Mutations in a minibinder against a bacterial antitoxin SocA-like Panacea domain-containing protein

Target sequence: MSNKEELMMANADLMTIVAHAKKIGWNSISVSTLQRVIYLMKVLYSFSHDTENEFKLYHFSVTIFGPYSDLVYKSLAFLLSSQRLLGDIDGDVYQNSSDGVDTISDEKQKWIDVIFLILGKYGESKIFSFIINDPQYEQSVKANLSSEISTDLENDTLKVLHDFKKAFEETLVDTSTISKEEYISLYFDYLFSQIISRR

Starting binder sequence: MEKLTEEEKEAIKKLVEYGKTHNREETIKKAVKYAKDIIEENGYDEKEQRRQVRIFFIAGLAVIDGNSYEEVLEMLQ

Predicted structure:
């Protein structure tokens, strides 16, 4: 995939995500939160999908502000310079009211909807706390700050979800169907409970 | 959050002790088995089955992360 094609895909993704943040009542969204949300979309994608990761184009490293993808930054810089987004590359951004969003795949749109439905319950301010308690992010911090964070099928976050899903399905196969989205919601419930009970 | 029954609390207490001497995979399977046993013993409907899944998903993770019995109860309350 060419650099131009990746940028165009990232532009469409970012416009969709920023527009969706407004739908859930976030009048603007910080650049750091956008990095964190796209990281979560990538790291969790393969739990719900058998197809290739729709967020594979983003490559994240660890920073003091959380996960960082150069492609996300370049896309935001482009969208700000073209005035499709308004705001500040070092702060918050929001959709220019005269602009629409670009078309993305139905699968990607549905995934963005799921993640925002879950995150909307907790608010933007909690997202960094979820990141630092995410098993895959924690492992990457311990291992090497200069390395790309792995988000493949064997990442630590997915292993937690798969192990529980497998165990429940093998044990409760004839009485209960728990959706993949429900397992993701339970995961965030746990992270939230851990945050409020201890700290 | 709904109040935990005495049966649920006892299972969680046993799960915490079990997790001290067993690995992650064993602990997950044990948590799920407690959920199954409680569902079957009480004849719970789909709504209550989902509640048991939530309880033991959270309890299982909390035990894996090294939480005490009291800490696990606090996370569920």
């Amino acid at each position: 995939m060419s650099n131009k094609e990746e940028l165009m895909m990232a532009n469409a993704d970012l416009m969709t995500i920023v527009a969706h943040a407004k739908k859930i009542g976030w009048n603007s969204i910080s650049v750091s939160t956008l990095q964190r949300v796209i990281y979560l979309m990538k790291v969790l994608y393969s739990f719900s999908h058998d197809t290739e990761n729709e967020f594979k184009l983003y490559h994240f490293s660890v920073t003091i502000f959380g996960p960082y993808s150069d492609l996300v930054y370049k896309s935001l810089a482009f969208l700000l310079s073209s005035q499709r987004l308004l705001g500040d590359i070092d702060g918050d951004v929001y959709q220019n009211s005269s602009d629409g969003v670009d078309t993305i795949s139905d699968e990607k749109q549905k995934w963005i909807d799921v993640i925002f439905l879950i995150l909307g319950k907790y608010g933007e301010s909690k997202i960094f706390s979820f990141i630092i308690n995410d098993p895959q992010y924690e492992q990457s911090v311990k291992a090497n700050l200069s390395s790309e964070i792995s988000t493949d099928l064997e990442n630590d976050t997915l292993k937690v979800l798969h192990d529980f899903k497998k165990a429940f399905e093998e044990t409760l196969v004839d009485t209960s169907t728990i959706s993949k989205e429900e397992y993701i919601s339970l995961y965030f419930d746990y992270l939230f409970s851990q945050i409020i009970s201890r700290r | 959050m709904e109040k935990l029954t005495e049966e649920e609390k006892e299972a969680i207490k046993k799960l915490v002790e079990y997790g001290k001497t067993h690995n992650r995979e064993e602990t997950i399977k044990k948590a799920v088995k407690y959920a199954k046993d409680i569902i079957e013993e009480n004849g719970y409907d789909e709504k209550e089955q989902r509640r048991q899944v939530r309880i033991f998903f959270i309890a299982g993770l909390a035990v894996i992360d090294g939480n005490s019995y009291e800490e696990v109860l606090e996370m569920l309350q």

All structures and binding effects described here were computed rather than measured, and they may be mistaken.

1. The Arg50Lys/Phe57Ile mutations were predicted to compromise affinity relative to the starting design, which remained the baseline. On the binder's third helix, Lys50 preserved the salt bridge to target Glu182 but no longer packed against Ile178. Ile57 kept most of the phenylalanine's hydrophobic partners but lost target Tyr187. Binder Arg24 also lost contact with target Lys159 and Val160. Either shorter side chain could have been responsible.

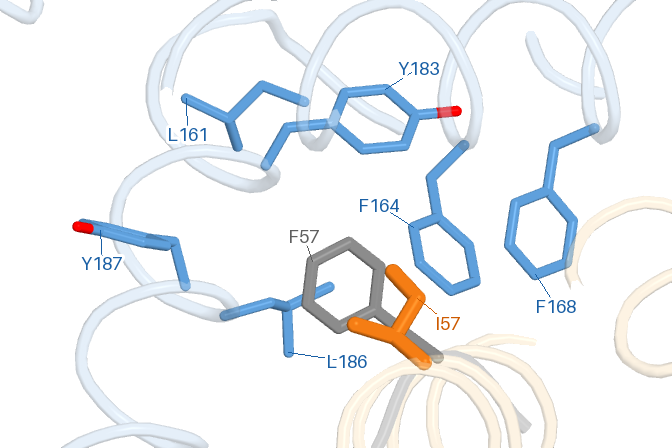
Phe57Ile near target Phe164, Phe168 and Tyr187, with the old side chain gray, the new one orange and target residues blue. Throughout, dashed lines are the polar contacts of just the one model drawn; the text goes by what most predictions agree on, which may be fewer bonds.

2. The Leu61Ser variant's predicted affinity increased, and it became the baseline. Leu61, in helix 3, had packed against target Val160, Phe164 and Tyr190. Serine kept only Tyr190, adding a hydrogen bond to it through the binder backbone, while binder Phe57 lost target Tyr183. Since hydrophobic contact decreased, the smaller residue may simply have let the helix sit more comfortably.

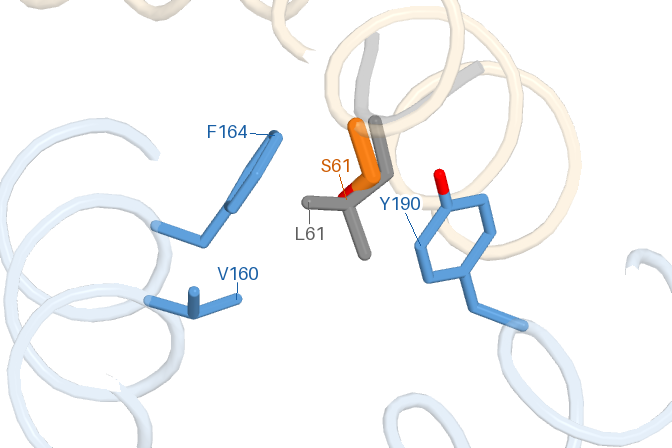
Leu61Ser beside target Val160, Phe164 and Tyr190.

3. For Val32Asn/Asp65Trp, the verdict was a large predicted loss. No reliable bound arrangement emerged. In the baseline, Val32 of helix 2 lay against target Ala167, Phe168 and Thr171, and Asp65 hydrogen-bonded to target Tyr190. A polar amide on a largely nonpolar patch and a bulky ring replacing a hydrogen-bond acceptor were both plausible causes.

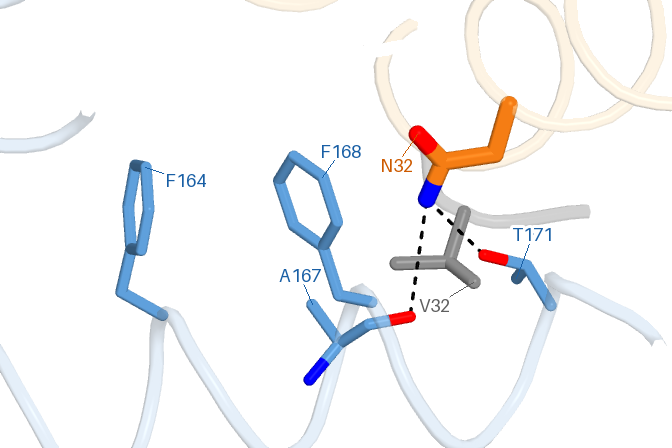
Val32Asn near target Ala167, Phe168 and Thr171.

4. Val32Leu/Glu46Pro was expected to leave the binder far less able to bind the target. Again the complex could not be modelled with confidence. Leucine may have crowded the space beside target Phe168. Binder Glu46 had made no consistent target contact, but proline, lacking a backbone amide hydrogen, could have disturbed helix 3.

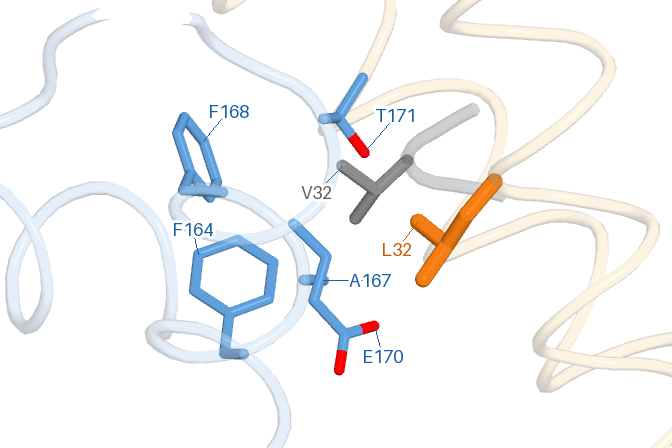
Val32Leu near target Ala167, Phe168 and Thr171.

5. Ile28Gln was classed as affinity-reducing in the prediction. Ile28, in helix 2, had rested against target Asp163 and Phe164. Glutamine kept Phe164 and hydrogen-bonded to the backbone of target Val160, but binder Glu25 now lay close to the similarly charged target Asp163. The new bond apparently did not make up for the reduced nonpolar surface and possible repulsion.

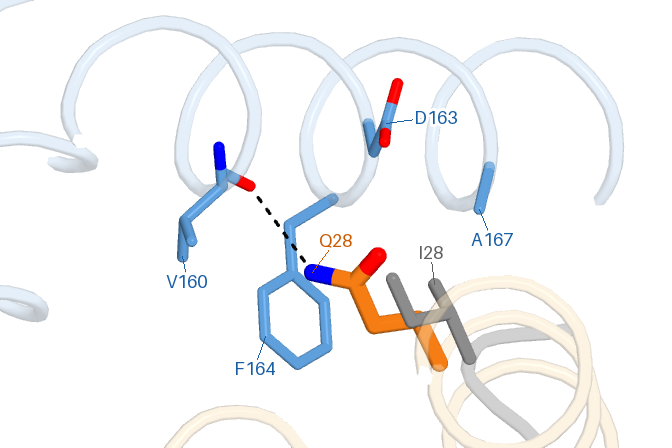
Ile28Gln near target Val160, Asp163 and Phe164.

6. With Arg54His/Met75Ser, the target was predicted to be held more weakly. His54 still touched target Leu186 and Asp189, but the arginine's salt bridge to Asp189 was gone, as expected of a shorter, mostly neutral side chain. In helix 4, Ser75 exchanged methionine's packing on target Ser193 and Gln194, and a backbone hydrogen bond to Ser193, for a hydrogen bond to Gln194. Either loss could have mattered.

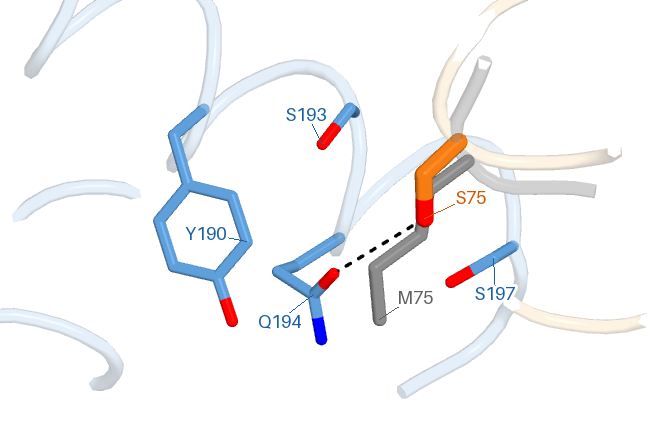
Met75Ser beside target Ser193 and Gln194.

7. The Ala35Leu/Ile39Val mutations lowered modelled affinity. In helix 2, Leu35 packed against target Phe168, which alanine had only grazed, whereas Val39 lost the isoleucine's contact with target Leu172. Binder Glu25 and Lys29 formed new salt bridges to target Lys166 and Glu170, respectively. The added contacts did not explain the decline, which might have reflected crowding at 35 or a gap at 39.

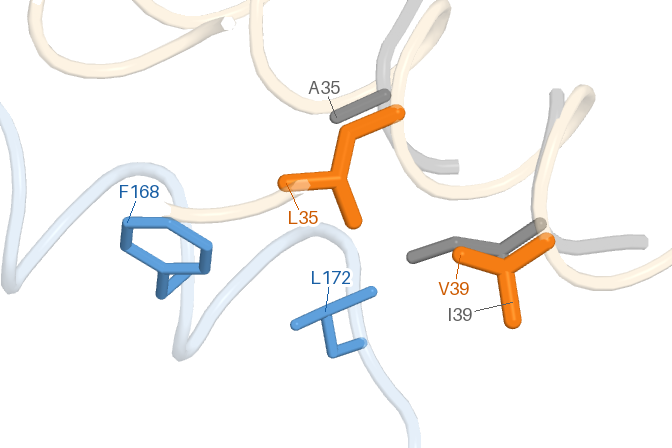
Ala35Leu/Ile39Val beside target Phe168 and Leu172.

8. The Phe57Ile/Glu74Asp variant's predicted affinity fell sharply. Ile57 picked up target Tyr183 but once more failed to reach Tyr187. Asp74, in helix 4, lost the glutamate's marginal contact with target Ser197. Two unfavorable candidates now shared Phe57Ile, suggesting that this aromatic-rich site preferred a ring, although neither isolated the mutation.

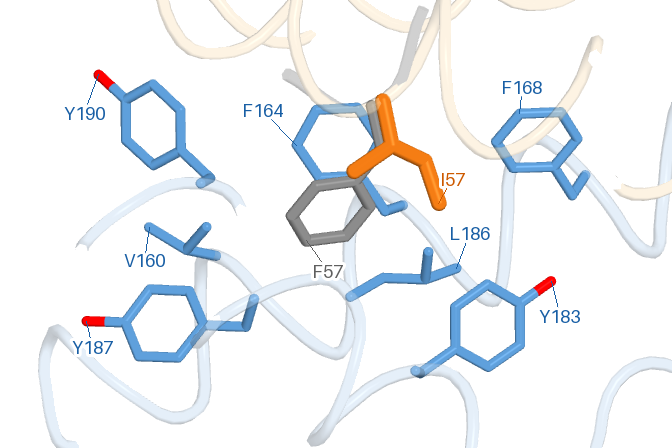
Phe57Ile among target Phe164, Phe168, Tyr183, Leu186 and Tyr187.

9. The result for Val53Ala was a large predicted loss. Both residues contacted target Phe168 and Ile178 from helix 3, so the contacts alone offered no explanation. Removing two methyl groups probably left this hydrophobic site underfilled.

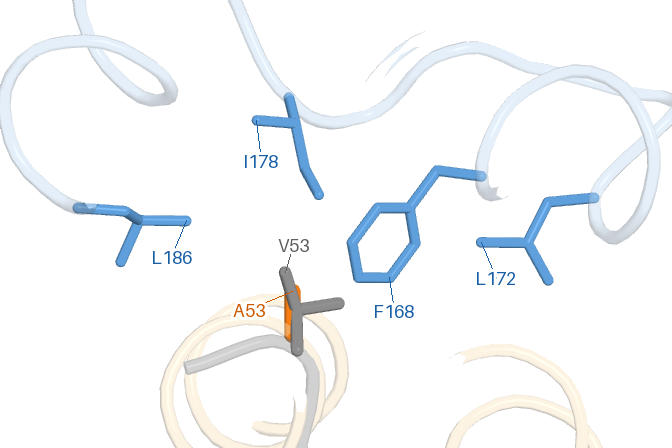
Val53Ala near target Phe168 and Ile178.

10. Phe57His was predicted to leave the binder much less able to bind, and it yielded no dependable complex. Phe57 had been surrounded by target Phe164, Phe168, Leu186 and Tyr187. Histidine is aromatic but smaller and polar, so the site appeared to need a large hydrophobic ring, which neither histidine nor isoleucine supplied.

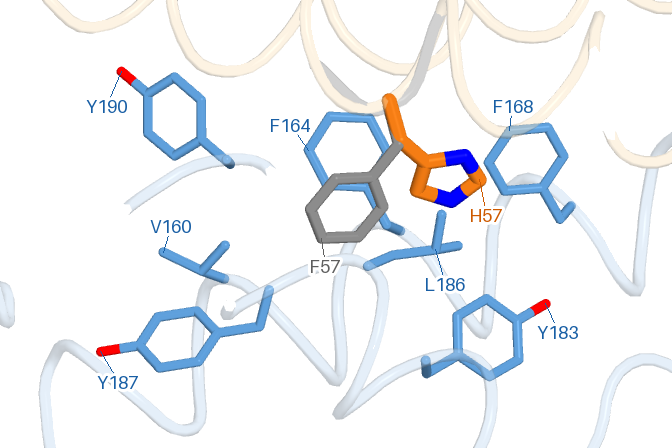
Phe57His laid onto the earlier design's pose, among target Phe164, Phe168, Leu186 and Tyr187.

11. Lys36Ser/Gly60Ile was computed to be strongly affinity-reducing. The long Lys36 side chain in helix 2 had lain across target Thr171 and Leu172, which serine scarcely reached. In helix 3, Ile60 packed against target Phe164, where glycine had made little contact, and binder Arg24 gained packing on target Asp163. Lost coverage at 36 or excess bulk at 60 could have outweighed these additions.

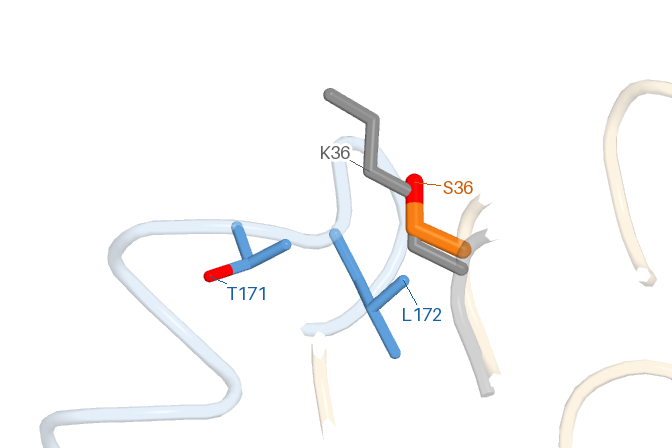
Lys36Ser beside target Thr171 and Leu172.

12. With Ser61Thr/Asn67Glu, the target was expected to be held far more weakly. Thr61 still touched target Tyr190 but lost the backbone hydrogen bond. In the binder loop after helix 3, Glu67 replaced a faint contact with target Tyr190 with a salt bridge to Arg198. That charge pair did not rescue the candidate, and threonine's extra methyl group may have crowded position 61.

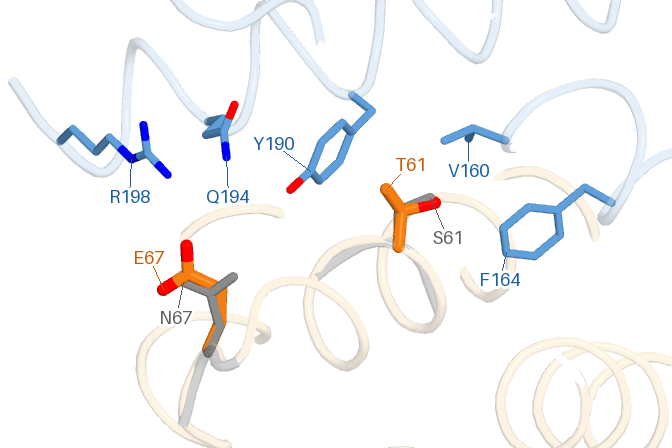
Ser61Thr/Asn67Glu near target Tyr190, Gln194 and Arg198.

13. The Gly60Ala/Glu74Lys mutations boosted predicted affinity and were carried into the baseline. Ala60 packed against target Phe164 with much less bulk than isoleucine, and alanine generally stabilizes helices relative to glycine. Lys74 packed against target Ser197 and hydrogen-bonded to its backbone, where glutamate had only brushed the residue. Both changes were plausible contributors, and their effects could not be separated.

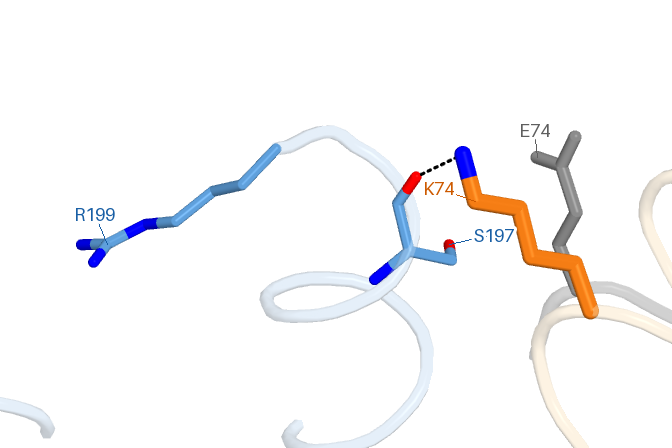
Glu74Lys near target Ser197 and Arg199.

14. The Ser61Leu/Lys74Glu variant's modelled affinity decreased greatly. Restoring these starting residues removed the hydrogen bond and most of the contact with target Ser197. Leu61 regained target Val160 and Phe164 and kept the backbone hydrogen bond to Tyr190, so that bond did not require serine. The result was consistent with preferences for a small residue at 61 and lysine at 74, without apportioning the loss.

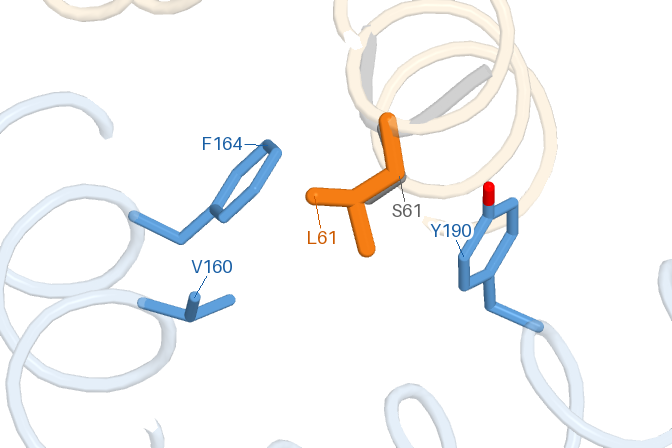
Ser61Leu beside target Val160, Phe164 and Tyr190.

15. For Val53Ile, the prediction was a loss. Isoleucine retained target Phe168 and Ile178 and also reached Leu172, yet the extra contact brought no benefit. Because alanine had also fared poorly, the site seemed closely matched to the size of valine.

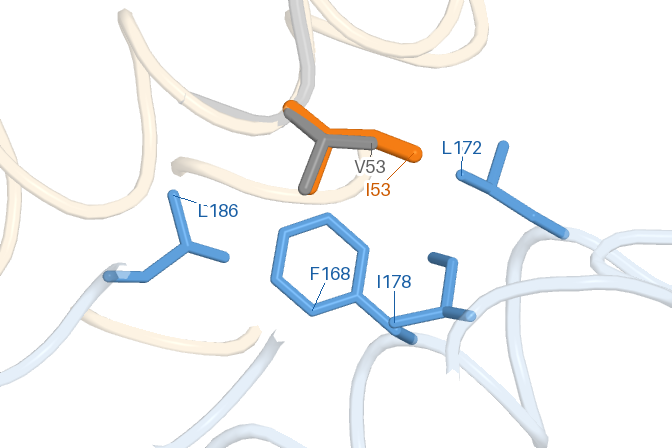
Val53Ile near target Phe168, Leu172 and Ile178.

16. Val32Ile was expected to leave the binder far less able to bind the target. Ile32 touched the same target residues as valine: Ala167, Phe168 and Thr171. Elsewhere, binder Arg24 gained packing on target Val160, while binder Arg50 lost its hydrogen bond to the backbone of target Thr177 and its packing on Glu182. The added bulk may have shifted the binder, consistent with the earlier leucine candidate.

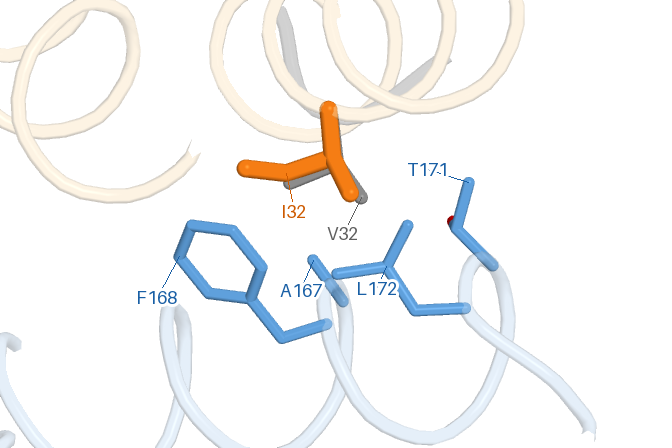
Val32Ile beside target Ala167, Phe168 and Thr171.

17. Val32Ala/Asn67Tyr was predicted to be affinity-enhancing and became the baseline. Ala32 kept target Phe168 and Thr171 but gave up Ala167. Binder Ile28 newly reached target Ala167 and Phe168, and binder Ile39 reached target Thr175, suggesting that helix 2 had settled closer. Unlike the peripheral asparagine, Tyr67 packed against target Gln194 and hydrogen-bonded to both Gln194 and Arg198. Neither mutation was tested alone.

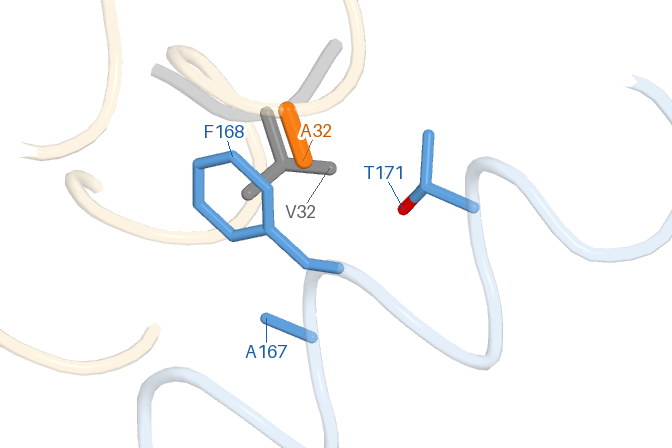
Val32Ala beside target Ala167, Phe168 and Thr171.

The best design overall was this last candidate, carrying Val32Ala/Gly60Ala/Leu61Ser/Asn67Tyr/Glu74Lys. Its interface was modelled with confidence, and its predicted binding was far better than that of the starting design.

Final binder sequence: MEKLTEEEKEAIKKLVEYGKTHNREETIKKAAKYAKDIIEENGYDEKEQRRQVRIFFIAASAVIDGYSYEEVLKMLQ

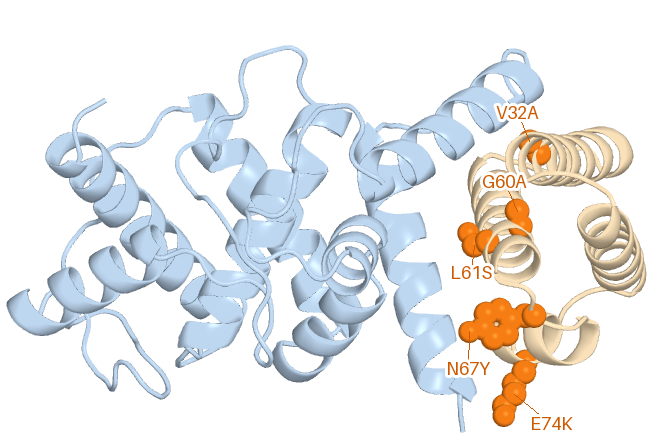
The whole final complex, with the target pale blue, the binder pale orange and side chains that differ from the start shown as orange spheres.

The predictions favored a closely fitted hydrophobic center against target Phe164, Phe168, Ile178, Leu186 and Tyr187. Single mutations supported a large nonpolar ring at binder position 57, valine rather than alanine or isoleucine at 53, and isoleucine rather than glutamine at 28. Small side chains were favored nearby: serine at 61 and, on evidence from paired mutations, alanine at 32 and 60.

Around this center, the predictions favored long side chains that reached the target's polar residues, although these were varied only in pairs. Binder Arg50 and Arg54 formed salt bridges to target Glu182 and Asp189, while binder Asp65, Tyr67 and Lys74 hydrogen-bonded to target Tyr190, Gln194 and Arg198, and the Ser197 backbone, respectively. Binder Lys36, Ile39 and Met75 supplied packing at the edges.

The predictions argued against polar substitutions at binder positions 28 and 57, extra bulk at 32, 53 and 61, and shortening the side chains at the rim. An added contact or salt bridge often accompanied weaker predicted binding, so a good fit appeared to matter more than additional interactions.